# Substitutions in an antibody Fv directed at a bacterial ABM domain-containing protein

The antibody Fv covered a surface of a bacterial ABM domain-containing protein where a helical stretch ran through a short loop into the C-terminal strand. Acidic residues and arginines lay there among hydrophobic side chains. All structures and binding effects described here were computed, and none was measured.

Target sequence: MTSALIARYHVVPGNAARVEDALRAMAERVKADEPACLIYNANVDPDNENLYCLYEVYTDEDAVAAHRETPHFKEFIESIIVPVLEKRERELYRQVIG

Starting Fv sequence: VH: QVQLVQSGAEVKKPGASVKVSCKASGYVFTAFDINWMRQAPGQGLEWMGWINTLSGDTTYADKFQGRVTFTLDTSISTAYMELSRLRSDDTAVYYCARESKIWDGYLDYWGQGTLVTVSS VL: DVVMTQSPLSLPVTLGQPASISCRSSQSLRKPGRGIELHWYLQKPGQSPQLLIYLAKQRASGVPDRFSGSGSGTDFTLKISRVEAEDVGVYYCMQSSNEPFTFGQGTKLEIK

Modelled complex:
Amino acid sequence: MTSALIARYHVVPGNAARVEDALRAMAERVKADEPACLIYNANVDPDNENLYCLYEVYTDEDAVAAHRETPHFKEFIESIIVPVLEKRERELYRQVIG
Amino acid sequence: QVQLVQSGAEVKKPGASVKVSCKASGYVFTAFDINWMRQAPGQGLEWMGWINTLSGDTTYADKFQGRVTFTLDTSISTAYMELSRLRSDDTAVYYCARESKIWDGYLDYWGQGTLVTVSS
Amino acid sequence: DVVMTQSPLSLPVTLGQPASISCRSSQSLRKPGRGIELHWYLQKPGQSPQLLIYLAKQRASGVPDRFSGSGSGTDFTLKISRVEAEDVGVYYCMQSSNEPFTFGQGTKLEIK
């Protein structure tokens, strides 16, 4: 089942540029190496420069699980971004219209 | 390689305290939280609580509230669990395990366990 | 607290045959937007627990495809399509939808 993932990154102030650079690199690797990731969009709240929203769509739940095991997830998300998040939130949905 | 290496076995008398260490390696320590479990001899697993490795915030299971304390030394990628006012029924193997901050809820790597024996 | 009930508690199995372990929760483990907060662990003799299945259905890294998880709501199943000698141990389900996290009693799988 096609899965939609929404994640919110509450970035520790002063780290937004580092997070955005890592997200740009991450998105390039997702596009190149993860054909099962159909959409990978990183967005920022226009009124809060430290709040990022990731909108991701995968062919199924197995593709979501595989995404987390990739070298680029570990390099950019785990090693660079997560250590400078105050908080993160995530929601996973089945896509019914896309 | 992800590893969680715990301190060695301990023998304690009732009323004493024990402090178990859990040293992490092979990953960014603050990217994962640390959970603590115990397993009495021949029994099942029991969750004791967890600590946020970035903020230091803790949650303790009600059964252990007031007797257990989780702490961190992030400079050496180490978590600690201290249990006070030990009783004979605290004899158990104590485990640490990491929990992803992104995909929370499950414990993908566990320490080797630390046997704590409480006897008079 | 959410009570997790496993069945059977003892499971002797002939090598090469299928095995099935049931886990039931006292309340739904489904959370809006988060999926099914039910996980399976194997504790081999003399070892610490290891993650087998997370979010009811997802195999952990390195877990063979003979292991599969299913279920929803309050009823969950772990299946082993063909039991091998290395599968011996105690299987635990765990819920993470509500704190405290709670485990089933364990199912001891043995080769008969």

Numbering is sequential along each chain and follows no antibody scheme. Binder residues are marked heavy or light. Each candidate was compared with the parent sequence, meaning the best design at that point, which stayed unchanged unless noted.

## Heavy Trp103Gly

Heavy Trp103Gly looked neutral in the prediction. The CDR-H3 tryptophan had rested against target Leu5, Val64, Arg68, Arg90 and Leu92, whereas glycine only grazed Arg68. Two changes may have offset this loss: heavy Asp104 gained a salt bridge to target Arg68, and light Arg34 no longer lay near the like-charged target Arg90.

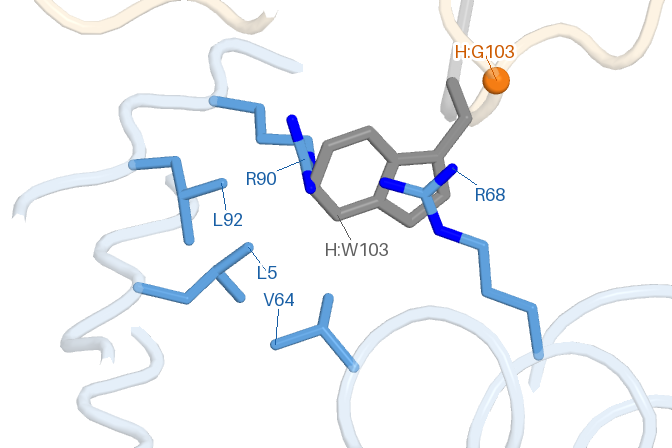
Heavy Trp103Gly, with the old side chain in gray, the new residue in orange, and target Leu5, Val64, Arg68, Arg90 and Leu92 in blue. The close-ups each come from a single predicted structure, whose polar contacts are dashed; the text follows the consensus of the predictions, so the two can differ.

## Heavy Ala31Val

Heavy Ala31Val greatly weakened predicted affinity. The CDR-H1 alanine had touched target Val82, but the valine variant could not be placed reliably on the target. The site may have been too tight for a branched side chain.

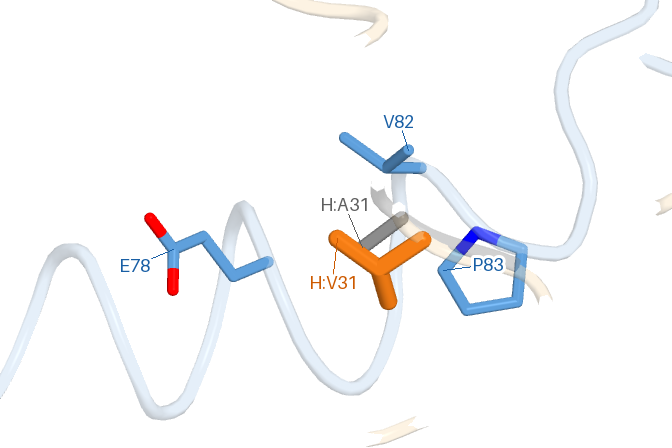
Heavy Ala31Val with target Glu78, Val82 and Pro83.

## Heavy Phe32Tyr

The computed effect of heavy Phe32Tyr on binding was negligible. This CDR-H1 ring stayed against target Glu78 and added a hydrogen bond to it, while target Pro83 exchanged heavy Val28 for heavy Leu54 as a partner. The new bond may merely have replaced one to water.

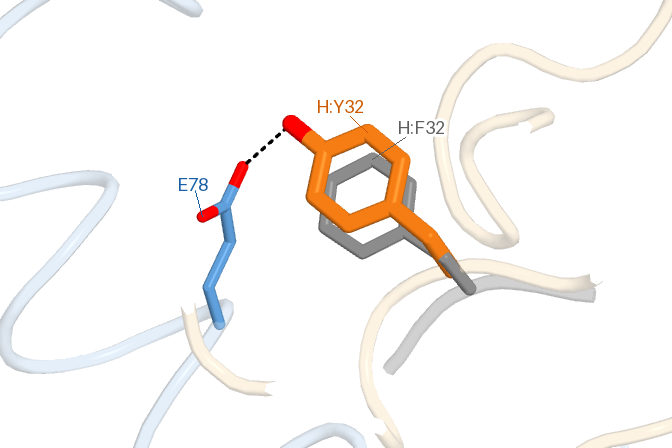
Heavy Phe32Tyr beside target Glu78.

## Light Gly33Lys/Gly35Phe

The light Gly33Lys/Gly35Phe candidate was expected to bind more tightly than the parent sequence, and both CDR-L1 substitutions were carried forward. Lysine kept the main-chain hydrogen bond to target Leu92 and added packing against target Glu91 and Tyr93. Phenylalanine covered target Glu61, Val64 and Leu92, where glycine had made no lasting contact. Light Lys57 also formed a salt bridge with target Asp62. The added burial probably helped, although this candidate could not separate the two contributions.

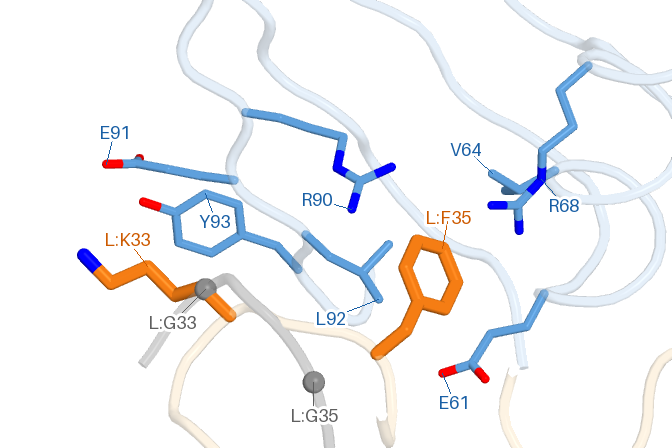
Light Gly33Lys/Gly35Phe with target Glu61, Val64, Glu91, Leu92 and Tyr93.

## Heavy Ile102Trp

Heavy Ile102Trp looked like a step backward in the model. The CDR-H3 isoleucine had contacted target Phe73, Ile77, Val82 and Arg88, with backbone hydrogen bonds to Arg88 and Arg90. Tryptophan lay instead against target Tyr9, Arg68, Arg88 and Arg90 without those bonds, and heavy Trp103 lost its packing with target Arg68. In this parent sequence, the larger ring apparently did not fit isoleucine's hydrophobic site.

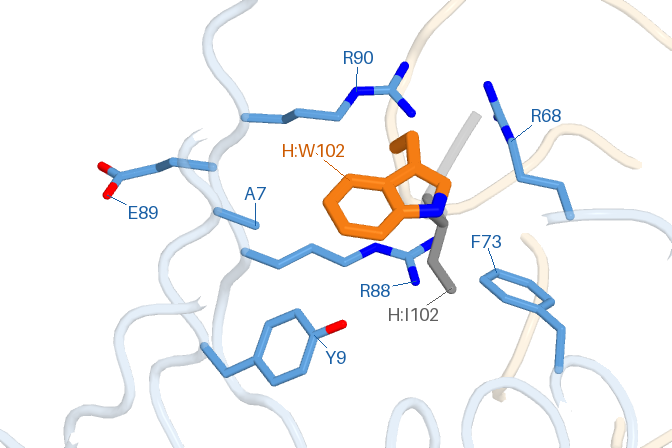
Heavy Ile102Trp among target Tyr9, Arg68, Phe73, Arg88 and Arg90.

## Light Phe35Ile

Light Phe35Ile sharply reduced computed affinity. Phenylalanine had spanned target Glu61, Val64 and Leu92, and no dependable bound arrangement emerged with isoleucine. Hydrophobicity alone therefore seemed insufficient, and the reach or flatness of the ring may have mattered.

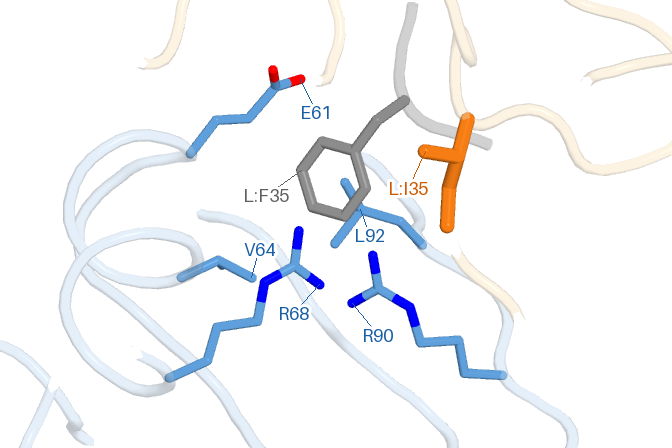
Light Phe35Ile with target Glu61, Val64 and Leu92.

## Heavy Ala31Val on the light Gly33Lys/Gly35Phe background

The predicted effect of heavy Ala31Val was again strongly unfavorable. Alanine now sat against target Pro83, and valine once more left the binding geometry uncertain, consistent with limited room beside this target loop.

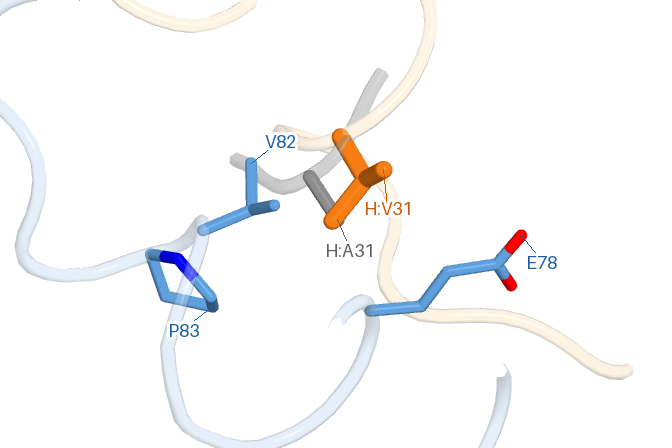
Heavy Ala31Val near target Glu78, Val82 and Pro83.

## Heavy Ser100Leu

The heavy Ser100Leu candidate was predicted to bind more tightly and became the parent sequence. Serine at this CDR-H3 position had made no persistent contact, whereas leucine reached target Phe73 and Glu78. Light Lys57 also gained a salt bridge to target Glu61. A longer nonpolar side chain plausibly helped by covering part of the target's aromatic ring.

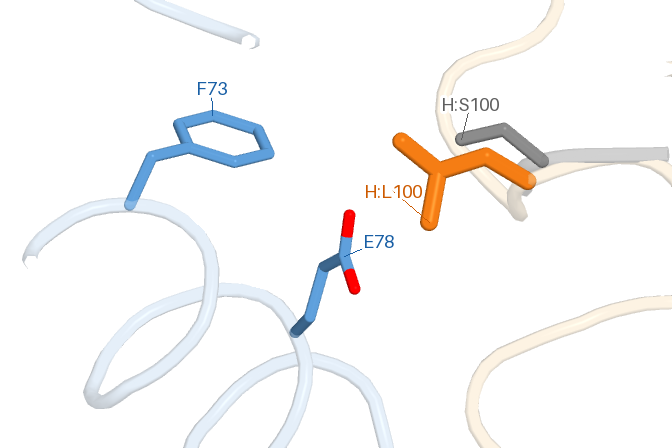
Heavy Ser100Leu with target Phe73 and Glu78.

## Heavy Ile102Trp on the heavy Ser100Leu background

Heavy Ile102Trp now looked like a large improvement in predicted binding and was carried forward. In this parent sequence, isoleucine had touched only target Arg88. Tryptophan extended across target Val82, Leu85, Glu86, Lys87 and Arg88, with a backbone hydrogen bond to Arg88. Heavy Ala31 gained contacts with target Glu78 and Val82, and heavy Arg98 formed a salt bridge to that glutamate.

Only heavy Leu100 distinguished this candidate from the earlier tryptophan variant. The leucine may have reseated the loop, leaving isoleucine little to contribute and giving tryptophan a different surface to cover.

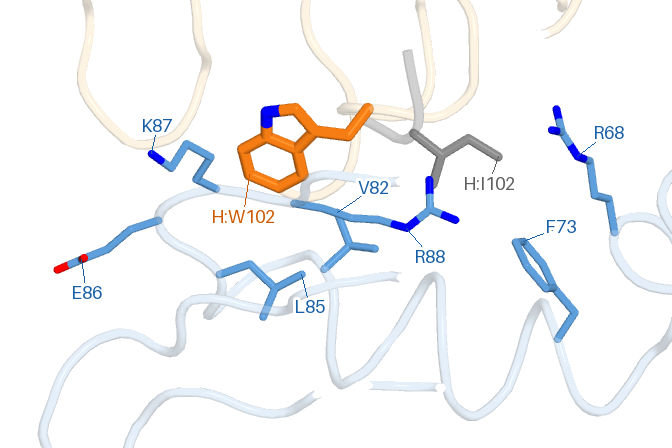
Heavy Ile102Trp with target Val82, Leu85, Glu86, Lys87 and Arg88.

## Heavy Trp103Leu

Heavy Trp103Leu greatly lowered modelled affinity. Tryptophan had by now settled among target Arg68, Phe73, Ile77, Val82 and Arg88, with a backbone hydrogen bond to Arg68. Leucine reached only target Arg68 and Arg90. Heavy Leu100 lost target Val82, and heavy Trp102 and Tyr106 lost hydrogen bonds to target Arg88 and Arg68, respectively. The indole, dispensable in the starting design, appeared to anchor this version of the loop.

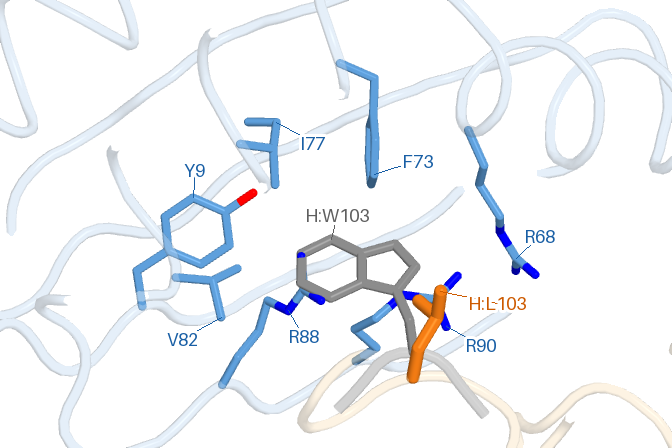
Heavy Trp103Leu among target Arg68, Phe73, Ile77, Val82, Arg88 and Arg90.

## Heavy Arg98Tyr/light Tyr54Leu

The computed effect of heavy Arg98Tyr/light Tyr54Leu was highly unfavorable. The CDR-H3 arginine had paired with target Glu78, and the framework tyrosine had hydrogen-bonded to target Glu69. Neither replacement held a stable contact, and heavy Trp103 lost its backbone bond to target Arg68. Removing partners for two carboxylates was a likely cost, but neither substitution was examined alone.

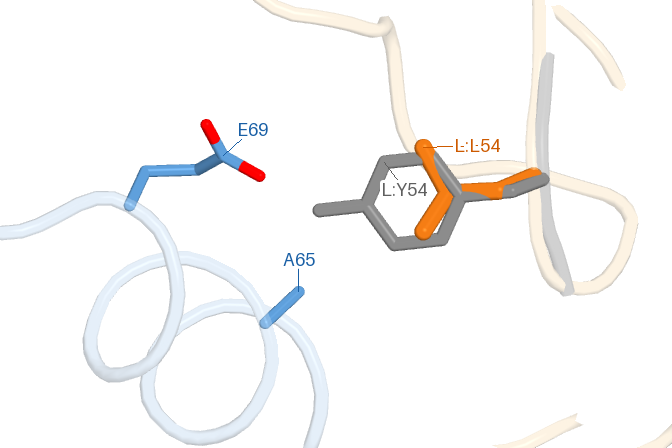
Light Tyr54Leu with target Ala65 and Glu69.

## Heavy Thr30Val

The heavy Thr30Val candidate was expected to bind about as well as the parent sequence and was not retained. In CDR-H1, valine turned a glancing contact with target Pro83 into fuller packing. Target Glu78 gained heavy Leu100 as a neighbor but lost heavy Ala31 and its salt bridge with heavy Arg98, so the changes may have cancelled.

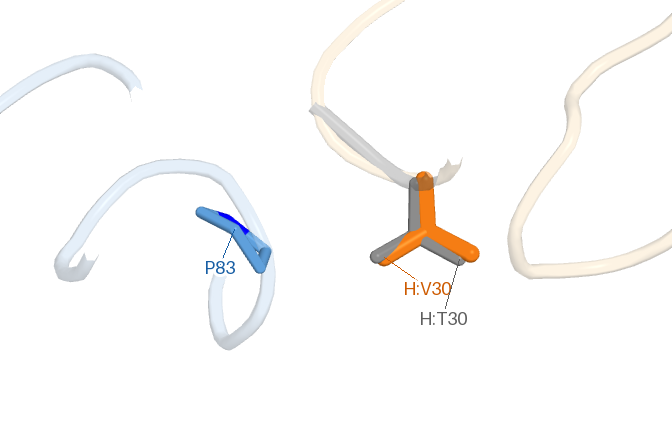
Heavy Thr30Val beside target Pro83.

## Heavy Asp104Pro/light Phe35Arg

Heavy Asp104Pro/light Phe35Arg looked like a major setback in the prediction. The CDR-H3 aspartate had formed salt bridges with target Arg68 and Arg90, and the phenylalanine had covered target Glu61, Val64, Arg90 and Leu92. The new complex could not be modelled with confidence. Removing an acid and adding a base near two arginines could have contributed, as could proline's backbone restriction.

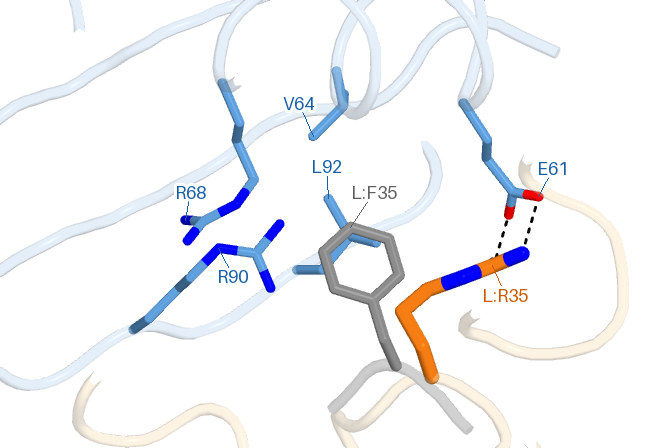
Light Phe35Arg with target Glu61, Val64, Arg68, Arg90 and Leu92.

## Light Phe35Asn

Light Phe35Asn weakened predicted affinity. Asparagine kept the contact with target Leu92 but gave up Glu61, Val64 and Arg90, suggesting that a small polar amide covered this patch poorly. Farther away, heavy Leu100 gained target Arg68 and Glu78, heavy Ala31 and Arg98 lost that glutamate, and heavy Trp102 lost target Val82.

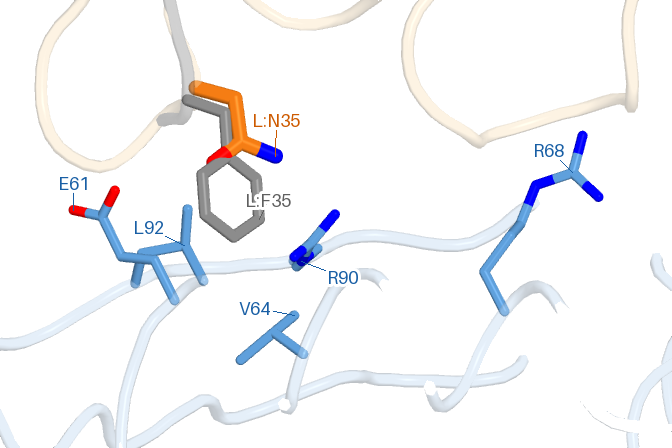
Light Phe35Asn near target Glu61, Val64, Arg90 and Leu92.

## Light Lys33Gly/Gln58Arg

The modelled effect of light Lys33Gly/Gln58Arg on binding was strongly adverse. Glycine preserved the main-chain bond to target Leu92 but not the packing against Glu91 and Tyr93. In CDR-L2, arginine stayed against target Ala65 and replaced a hydrogen bond to target Asp62 with packing and a salt bridge. That gain apparently did not offset the losses, which included the links from heavy Arg98 to target Glu78 and from the heavy Trp103 backbone to target Arg68. Each substitution's share remained unresolved.

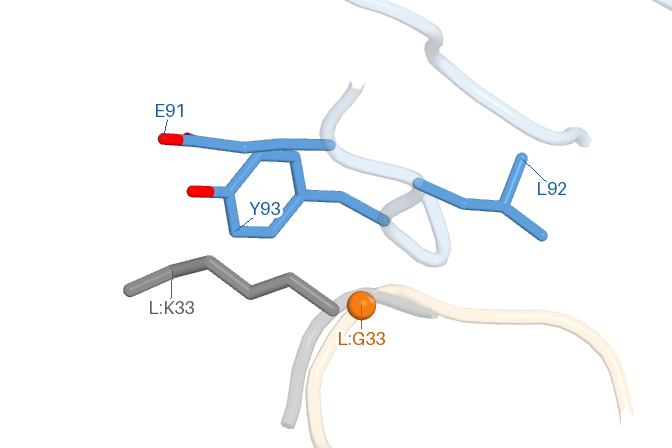
Light Lys33Gly with target Glu91, Leu92 and Tyr93.

## Heavy Ala31Ile

The heavy Ala31Ile candidate was predicted to bind far less tightly than the parent sequence. Like alanine, isoleucine touched target Glu78, Val82 and Pro83. However, heavy Val28 came away from target Ser79 and Pro83, and heavy Arg98 lost its salt bridge to target Glu78. The extra bulk probably displaced neighboring residues, in keeping with the valine results.

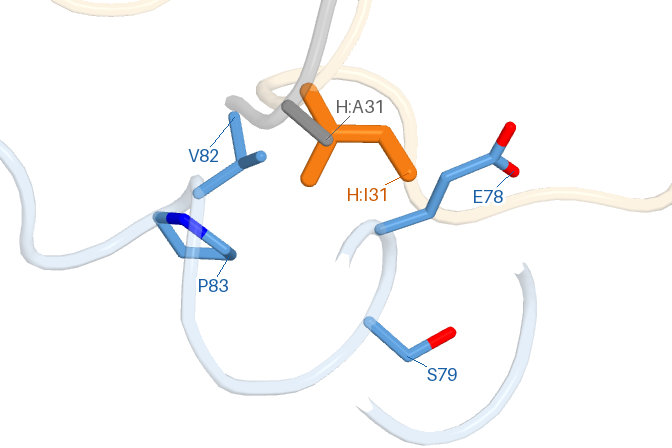
Heavy Ala31Ile with target Glu78, Ser79, Val82 and Pro83.

## Light Lys33Gly/Phe35Tyr

Light Lys33Gly/Phe35Tyr looked like a step down in computed binding. Glycine again kept only the main-chain bond to target Leu92. Tyrosine retained target Glu61, Arg90 and Leu92 but lost Val64, and heavy Ala31 lost target Glu78. The missing lysine packing, the added hydroxyl or both could have been responsible.

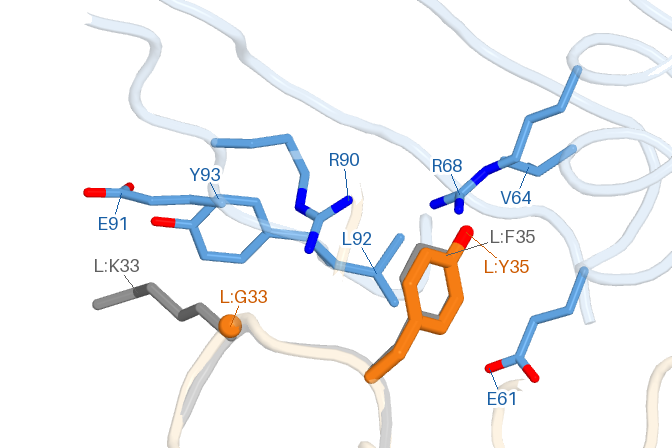
Light Lys33Gly/Phe35Tyr with target Glu61, Val64, Arg90, Glu91, Leu92 and Tyr93.

## Heavy Ser100Leu/Ile102Trp with light Gly33Lys/Gly35Phe

The highest-ranked design combined heavy Ser100Leu/Ile102Trp with light Gly33Lys/Gly35Phe. Its predicted binding was far better than that of the starting Fv, and its interface was modelled with confidence.

Final Fv sequence: VH: QVQLVQSGAEVKKPGASVKVSCKASGYVFTAFDINWMRQAPGQGLEWMGWINTLSGDTTYADKFQGRVTFTLDTSISTAYMELSRLRSDDTAVYYCARELKWWDGYLDYWGQGTLVTVSS VL: DVVMTQSPLSLPVTLGQPASISCRSSQSLRKPKRFIELHWYLQKPGQSPQLLIYLAKQRASGVPDRFSGSGSGTDFTLKISRVEAEDVGVYYCMQSSNEPFTFGQGTKLEIK

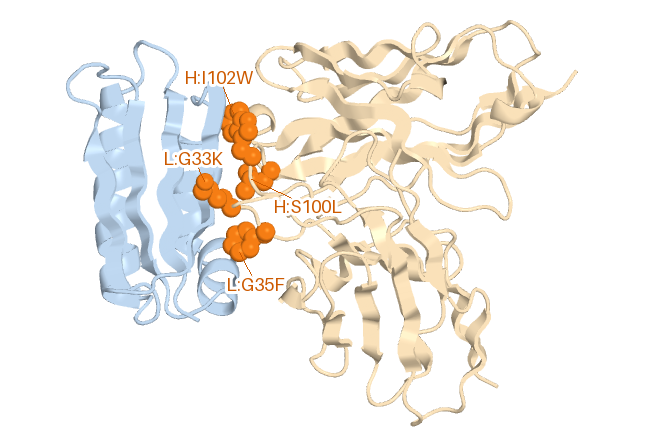
The whole final complex, with the target in pale blue, the binder in pale orange and the side chains that differ from the start as orange spheres.

At the center of this surface, the predictions favored large hydrophobic side chains in CDR-H3. Heavy Leu100 and Trp103 covered the patch around target Phe73 and Val82, while heavy Trp102 lay along target Leu85 to Arg88. These positions were interdependent, since heavy Trp102 helped only once Leu100 was present. In CDR-L1, light Phe35 was preferred over target Val64 and Leu92, accompanied by light Lys33 along the strand, although the lysine's own contribution was never isolated.

Around this core, the favored design matched the target's charges, with heavy Asp104 facing target Arg68 and Arg90, heavy Arg98 facing target Glu78, and light Tyr54, Lys57 and Gln58 meeting target Glu69, Glu61 and Asp62. Conservative substitutions at heavy positions 30 and 32 made little difference. The predictions argued against enlarging heavy Ala31 to a branched residue, replacing light Phe35 with an aliphatic or small polar one, shrinking heavy Trp103 in the final loop, and combinations that stripped polar partners from the target's charged side chains.